The binder covers a patch of strands and adjoining loops on a Rieske domain-containing protein, where a phenylalanine and a tryptophan lie among several acidic side chains.

Target sequence: MAEKVCAEADIAVDSPMRVVVDGTAVAIVKDSAGVVHAIGDTCTHGDISLAEGFVEGDALECWAHGSKFSLTTGKPQNFPAYEPVPVFRVEVRDGDVYVDVHDPVPVD

Starting nanobody (VHH): QVQLQESGGGLVQAGGSLRLSCAASGRTDSVILMGWFRQAPGKEREFVAAITILSGSTYDADSVKGRFAISRDNAKNTVYLQMNSLKPEDTAVYYCAAREKGGNIKNEELYAYWGQGTQVTVSS

This is the structural model for those sequences.
């Protein structure tokens, strides 16, 4: 189910962090409203970590090819990526962040 | 190992325009983001704009959106800041900055290389 990945206080606003949860690489981002997001860390164009990219608003941009992925839907906002990354459910409990990589938010 | 040189600052009337240039030299092949910060007298330095080197994506501070435009000439390793509709509150020293890593684009601690700054003064 959901696994503890870090303390919420360890996540700086707009500063992506890569974690591995049950074998799945996850990019963790706290937005300017304090909401913690978890998306798949692998850009759809290959072996590039999205946690190494740039944060703008509610999107995370791959530094290599410039595709921006929505933190809430996982959908790419521009080419060259055209496939979404998974969005994972996040719970914050007692100051700790929990992520469930086995129940991603459905893509609509 | 990366040197940045700003130019194009000066005195301009409110409503006017200036174009700042930042030429990068040295070992620039690792730079992935270049941008501009500014510091007005008595204020903290603030983010103005940035452009990604590989894809050309641009980021602007809300205070300058629609008025300033950042661009890049890859062949010259030069970044430009076109400043239009200038206001007295745009008066500041403008610094070019460059970095080799991603993360929060507004976090100045992630910018490894800085220019000396160029003064922009907007008179009313």
């Amino acid at each position: 189910m959901a696994e503890k990945v870090c303390a919420e206080a360890d996540i700086a606003v707009d500063s992506p962090m890569r974690v591995v949860v049950d074998g799945t690489a996850v990019a963790i981002v706290k937005d300017s409203a304090g909401v913690v997001h978890a998306i798949g860390d692998t850009c759809t164009h290959g072996d590039i970590s999205l946690a190494e990219g740039f944060v703008e608003g509610d999107a995370l941009e791959c530094w290599a090819h410039g595709s921006k992925f929505s933190l809430t839907t996982g959908k790419p906002q521009n080419f060259p990526a055209y496939e979404p990354v998974p969005v994972f459910r996040v719970e914050v409990r007692d100051g700790d962040v929990y992520v469930d990589v086995h129940d991603p938010v459905p893509v609509d | 190992q990366v040197q940045l040189q700003e130019s194009g600052g000066g005195l301009v009337q409110a409503g006017g325009s200036l174009r700042l240039s930042c030429a990068a030299s040295g070992r620039t092949d690792s730079v992935i983001l270049m941008g501009w910060f500014r510091q007005a007298p008595g204020k903290e330095r603030e983010f103005v704009a940035a452009i990604t080197i590989l894809s050309g994506s641009t980021y602007d501070a809300d205070s300058v959106k629609g008025r300033f435009a950042i661009s890049r000439d890859n062949a010259k390793n030069t970044v430009y800041l076109q400043m239009n509709s200038l206001k007295p509150e745009d008066t500041a020293v403008y610094y070019c900055a460059a970095r080799e890593k991603g993360g929060n684009i507004k976090n100045e601690e992630l910018y490894a290389y800085w220019g000396q700054g160029t003064q922009v003064t907007v008179s009313s």

Every structure and every change in binding described here is predicted, and none is measured. Numbering runs sequentially along each chain, without an antibody scheme.

At the start, the binder's Ile32 and Leu33 (CDR1), Thr52 (CDR2) and Ile105 (CDR3) gather around target Phe54. CDR2 also hydrogen-bonds to target Glu61, and CDR3 to the target's backbone. Each candidate makes two swaps in the working design, meaning the best binder so far.

## Candidate 1: positions 32 and 52

Given asparagine in place of Ile32 and leucine in place of Thr52, the model expects diminished binding. Both original residues rest against target Phe54, and the isoleucine also reaches target Trp63. The variant has no reliable pose, so lost hydrophobic contact at 32 and crowding at 52 are only possibilities.

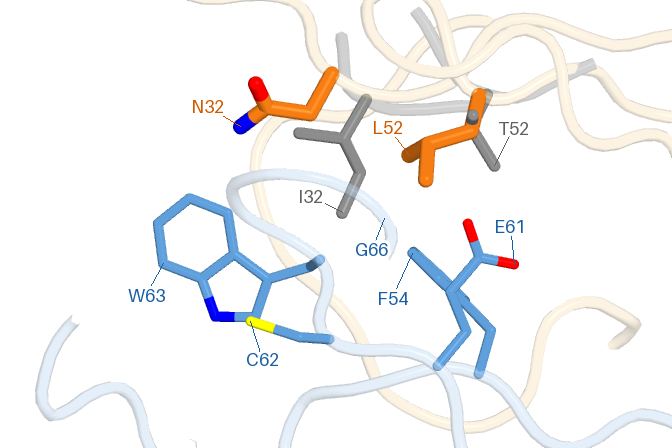
Leucine for Thr52 and asparagine for Ile32, with old side chains gray, new ones orange, and target Phe54, Glu61, Cys62, Trp63 and Gly66 blue. Dashes in these pictures mark polar contacts in a single prediction; the text follows the consensus of the predictions, so the two can differ.

## Candidate 2: positions 52 and 104

It would seem that aspartate in place of Thr52 and histidine in place of Asn104 leave predicted affinity lower. In CDR3, Asn104 hydrogen-bonds to the backbone of target Val13 and Asp14. The new contacts are uncertain, but histidine may fit that loop poorly, and aspartate would bring negative charge to an already acidic surface.

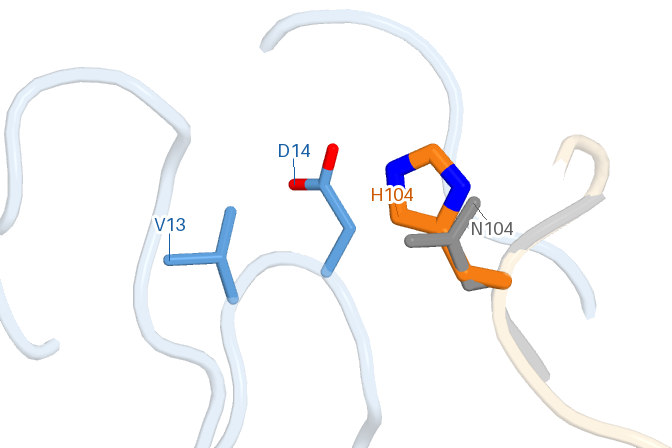
Histidine for Asn104, laid onto the earlier pose beside target Val13 and Asp14.

## Candidate 3: positions 33 and 55

With phenylalanine in place of Leu33 and threonine in place of Ser55, computed binding shows a loss against the working design. The leucine touches target Phe54, and the serine hydrogen-bonds to target Glu61. A bulky ring at 33 might crowd the interface, though without a dependable structure neither swap can be blamed.

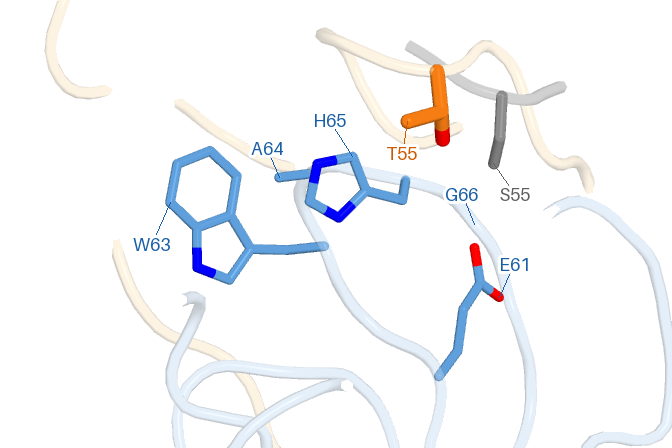
Threonine for Ser55, with target Glu61, Trp63, Ala64, His65 and Gly66.

## Candidate 4: positions 102 and 104

Given histidine in place of Gly102 and arginine in place of Asn104, expected binding is weaker. The glycine only grazes target Glu52, Gly53 and Phe54, while the asparagine holds the loop at target Asp14. The variant cannot be placed confidently; perhaps this stretch of CDR3 lacks room for two larger side chains.

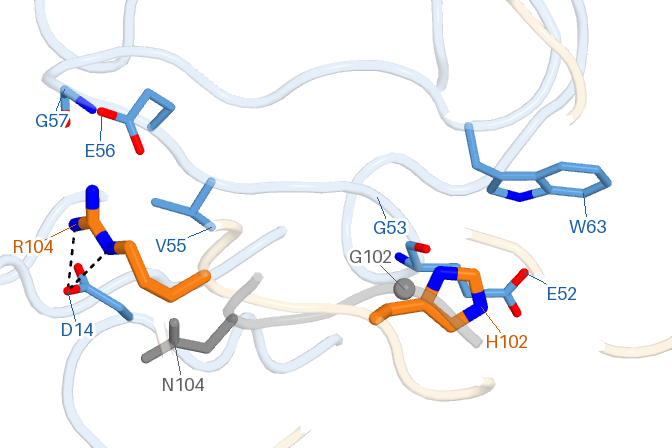
Arginine for Asn104 and histidine for Gly102, with target residues including Asp14, Glu52, Gly53 and Trp63.

## Candidate 5: positions 32 and 54

Proline in place of Ile32 and arginine in place of Leu54 appear to lower modelled affinity. Both original side chains lie against target Trp63, with the leucine also meeting target Ala64. No clear pose emerges. The pair may uncover the tryptophan, and proline may also distort CDR1.

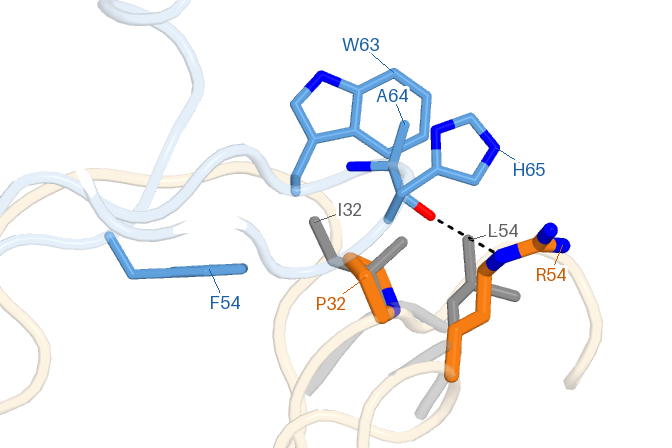
Arginine for Leu54 and proline for Ile32, with target Phe54, Trp63, Ala64 and His65.

## Candidate 6: positions 52 and 102

For proline in place of Thr52 and leucine in place of Gly102, the predicted result is a loss of binding strength. The threonine leans on target Phe54, which the glycine just brushes. The new arrangement is unresolved, but both swaps restrict the backbone and could reshape the loops around that ring.

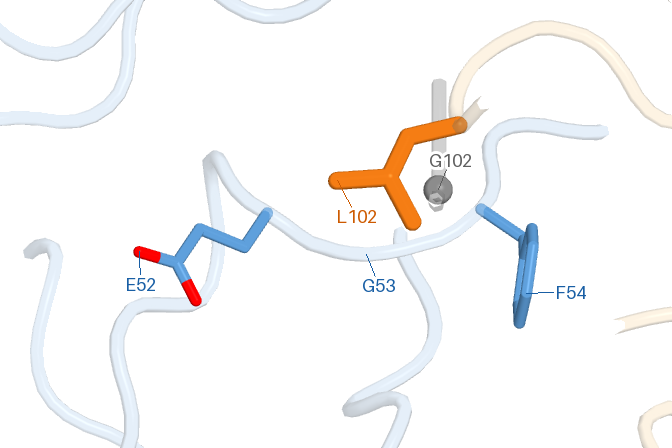
Leucine for Gly102, with target Glu52, Gly53 and Phe54.

## Candidate 7: positions 32 and 103

Given threonine in place of Ile32 and alanine in place of Gly103, the model expects reduced binding. Threonine offers target Phe54 and Trp63 less hydrocarbon than isoleucine does, and an added methyl might disturb the backbone hydrogen bond between binder Gly103 and target Gly53. No trustworthy pose is available to check either idea.

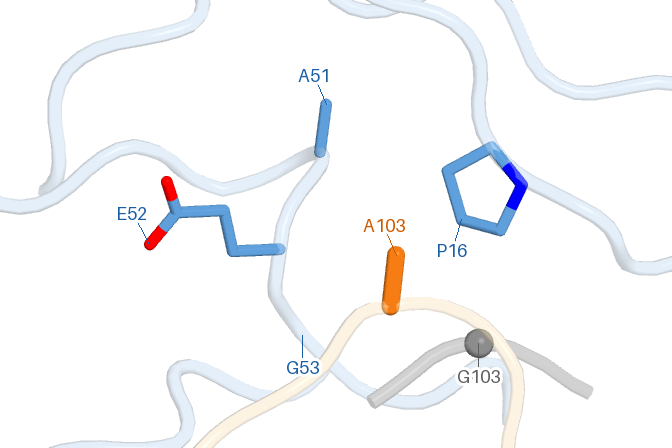
Alanine for Gly103, with target Pro16, Ala51, Glu52 and Gly53.

## Candidate 8: positions 32 and 107

It would seem that arginine in place of Ile32 and aspartate in place of Asn107 leave predicted affinity higher. The arginine gives up isoleucine's contact with target Phe54, keeps that with target Trp63 and adds a salt bridge to target Glu52. Its long stem and charged tip plausibly suit an aromatic site edged with acid. Position 107 in CDR3 makes no lasting contact before or after, although the swaps are not tested apart. Both enter the working design.

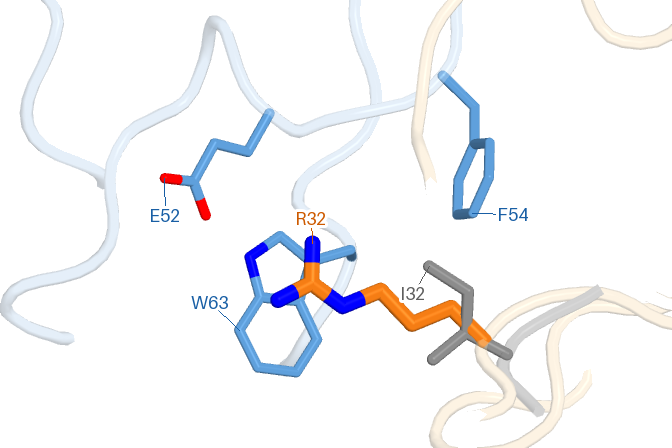
Arginine for Ile32, with target Glu52, Phe54 and Trp63.

## Candidate 9: positions 57 and 101

With tyrosine in place of Ser57 and arginine in place of Lys101, computed binding shows a large gain. In CDR2, the serine's hydrogen bond to target Glu61 gives way to a tyrosine that lies against target Glu56 and bonds to the backbone of target Gly57. In CDR3, where lysine merely skims target Phe54, arginine meets target Trp63 and forms a salt bridge with target Glu52.

The pose shifts too. Binder Arg32 trades its salt bridge and tryptophan packing for contact with target Phe54 and hydrogen bonds to the backbone of target Trp63 and Ala64, while binder Leu54 leaves the tryptophan. The gain may reflect this whole rearrangement, and both swaps are kept.

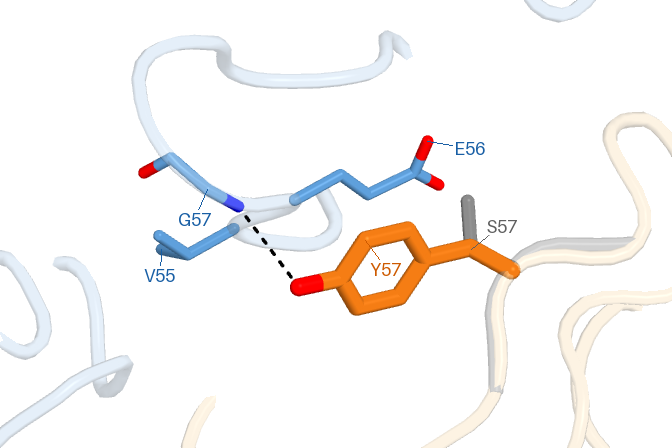
Tyrosine for Ser57, with the old binder laid onto the new pose beside target Val55, Glu56 and Gly57.

## Candidate 10: positions 52 and 55

Given leucine in place of Thr52 and arginine in place of Ser55, expected binding is greatly diminished. The threonine contacts target Phe54, and the serine now hydrogen-bonds to target Glu56 and Glu61. Arginine complements those acids in charge, so size may be the trouble at one or both positions, but the variant's pose is too uncertain to tell.

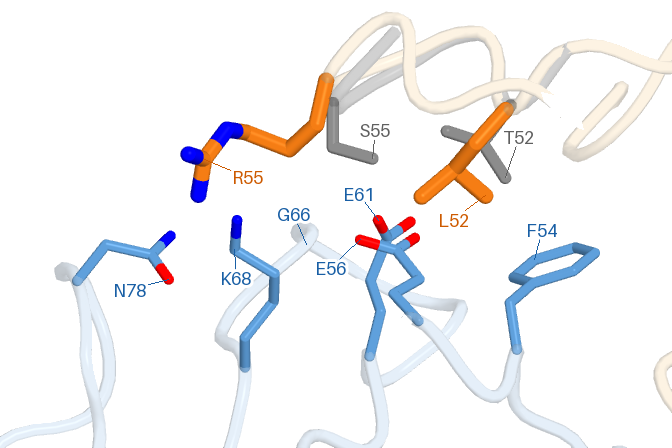
Arginine for Ser55 and leucine for Thr52, laid onto the earlier pose near target Phe54, Glu56, Glu61 and Lys68.

## Candidate 11: positions 54 and 105

Alanine in place of Leu54 and serine in place of Ile105 appear to leave modelled affinity lower. The leucine sits against target His65 and Gly66, whereas alanine only grazes target Glu61. Serine loses isoleucine's faint touch on target Phe54, and binder Asn104 loses a backbone hydrogen bond to target Ser15. The shorter side chains probably leave the interface less well filled.

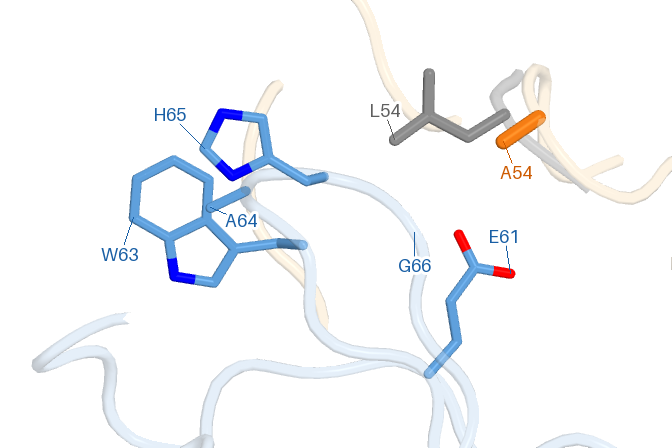
Alanine for Leu54, with target Glu61, Trp63, Ala64, His65 and Gly66.

## Candidate 12: positions 101 and 103

For leucine in place of Arg101 and threonine in place of Gly103, the result is a large loss in predicted binding. Leucine still touches target Glu52 and Trp63 but cannot form a salt bridge. Threonine bonds to the backbone of target Ala51 instead of Gly53, and binder Asn104 stops packing against target Ser15. Lost charge, a displaced CDR3 or both could be responsible.

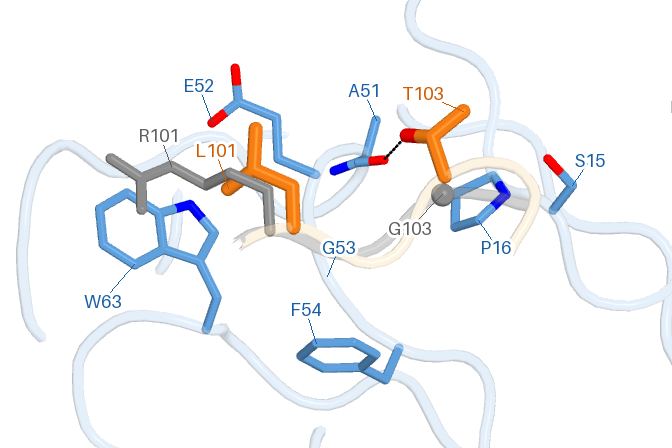
Threonine for Gly103 and leucine for Arg101, with target residues including Ser15, Ala51, Glu52, Gly53 and Trp63.

## Candidate 13: positions 32 and 100

Given tyrosine in place of Arg32 and valine in place of Glu100, the model expects much weaker binding. The glutamate, in CDR3, hardly reaches target Trp63, while the arginine bonds to the backbone of target Trp63 and Ala64. A rigid ring with one hydroxyl is unlikely to reproduce those bonds, though no reliable structure confirms this.

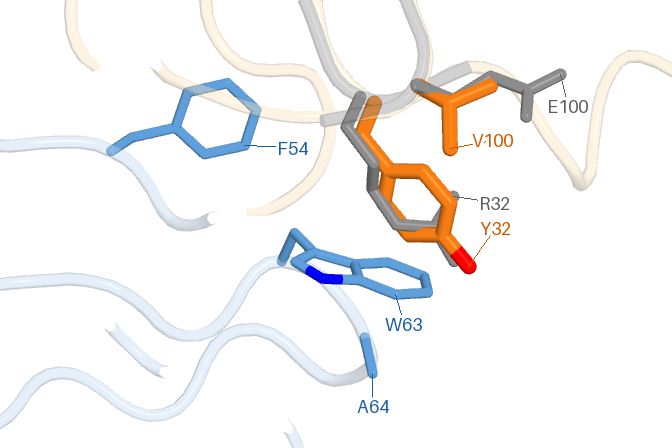
Tyrosine for Arg32 and valine for Glu100, with target Phe54, Trp63 and Ala64.

## Candidate 14: positions 57 and 104

It would seem that phenylalanine in place of both Tyr57 and Asn104 leaves predicted affinity far lower. At 57, phenylalanine lacks the hydroxyl that presumably bonds to the backbone of target Gly57. At 104, it puts a large nonpolar ring where asparagine nestles against target Ser15. The complex is not confidently modelled, and either swap could matter.

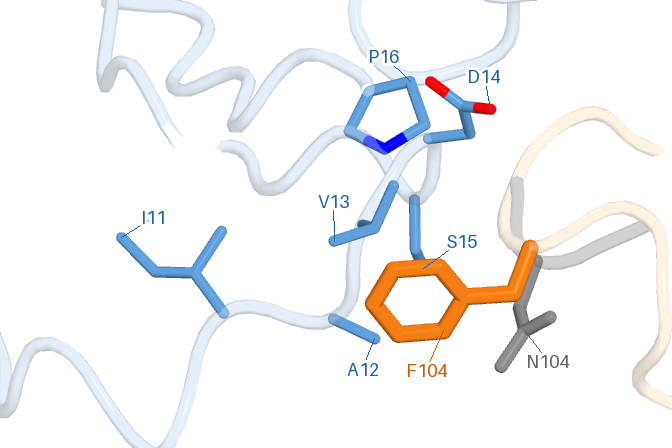
Phenylalanine for Asn104, laid onto the earlier pose beside target Ile11 through Pro16.

## Candidate 15: positions 33 and 55

With alanine in place of Leu33 and threonine in place of Ser55, computed binding gains over the working design. Alanine still touches target Phe54, and binder Arg99 and Ile105 now pack there too, perhaps because there is more room. Threonine keeps the hydrogen bonds to target Glu56 and Glu61 and adds packing against target Glu61 and Lys68.

The gain comes despite binder Arg101 losing its salt bridge and binder Asn104 its bond to target Ser15. The same threonine accompanies a loss in candidate 3, suggesting that size at 33, or the surrounding design, matters. Both swaps are carried forward.

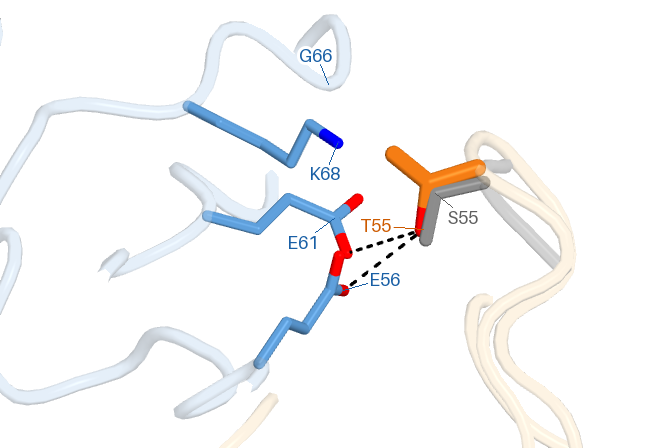
Threonine for Ser55, with target Glu56, Glu61, Gly66 and Lys68.

## Candidate 16: positions 99 and 101

Given valine in place of Arg99 and isoleucine in place of Arg101, expected binding falls sharply. These CDR3 arginines lie against target Phe54 and Trp63, respectively. With no convincing pose, the inference is that short, branched replacements lack the reach, or the positive charge, that suits this surface.

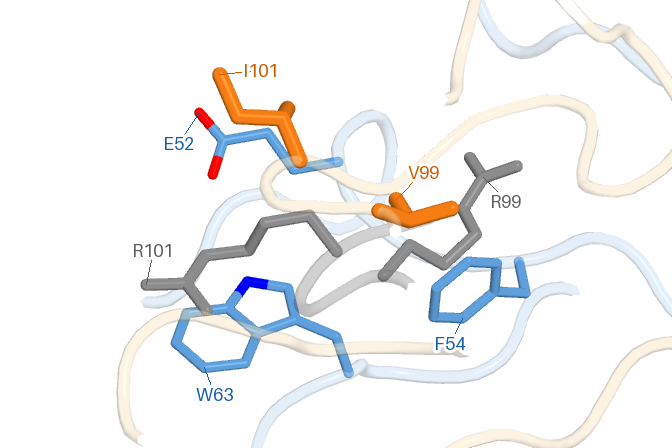
Isoleucine for Arg101 and valine for Arg99, with target Glu52, Phe54 and Trp63.

## Candidate 17: positions 32 and 57

Leucine in place of Arg32 and serine in place of Tyr57 appear to leave modelled affinity much lower. The arginine now touches target Phe54 and Trp63 and makes hydrogen bonds that a leucine side chain cannot. Serine is probably too short to match tyrosine's contacts with target Glu56 and Gly57, though the variant's placement is uncertain.

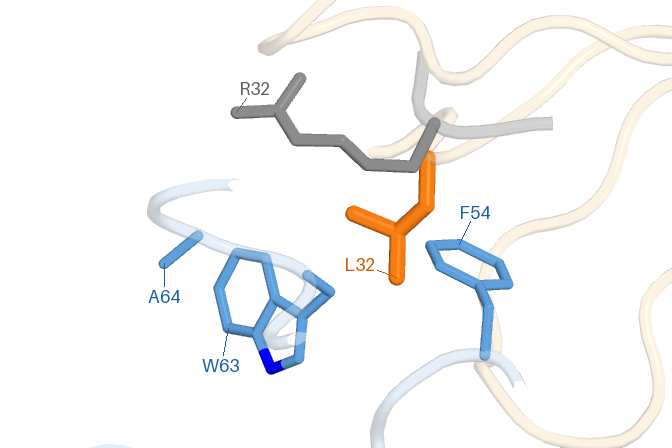
Leucine for Arg32, with target Phe54, Trp63 and Ala64.

## What the predictions favor

The best design overall is candidate 15, which has a confident modelled interface and is predicted to bind far better than the start. It carries Arg32, Ala33, Thr55, Tyr57, Arg101 and Asp107.

Final sequence: QVQLQESGGGLVQAGGSLRLSCAASGRTDSVRAMGWFRQAPGKEREFVAAITILTGYTYDADSVKGRFAISRDNAKNTVYLQMNSLKPEDTAVYYCAARERGGNIKDEELYAYWGQGTQVTVSS

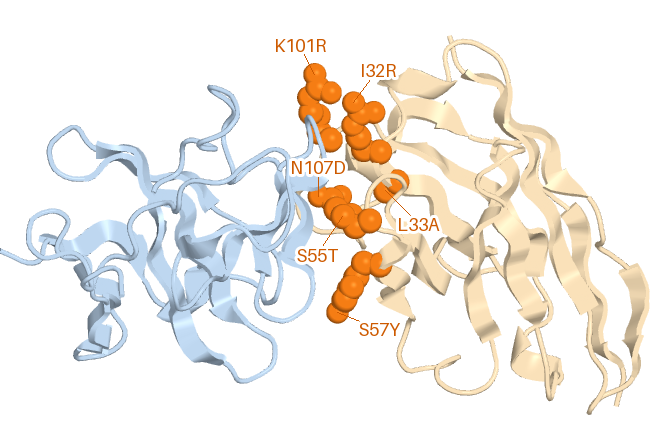
The whole final complex, with the target pale blue, the binder pale orange and side chains that differ from the start as orange spheres.

The predictions favor a binder that surrounds target Phe54 and Trp63 while hydrogen-bonding to nearby backbone and acids. Arginines at binder positions 32, 99 and 101 supply long, positive side chains against those rings, supported by a small Ala33, Thr52 and Ile105. In CDR2, the favored set is leucine at 54 against target His65 and Gly66, a small hydroxyl side chain at 55 for target Glu56 and Glu61, and tyrosine at 57. Glycines at binder positions 102 and 103 bond to the target's backbone, with Asn104 beside target Ser15.

The predictions disfavor replacing those arginines with neutral residues, adding bulk at 33 or from 102 to 104, putting leucine, aspartate or proline at 52, and shortening 54 and 105 together. Because every swap comes with a partner, each single-position preference remains an inference.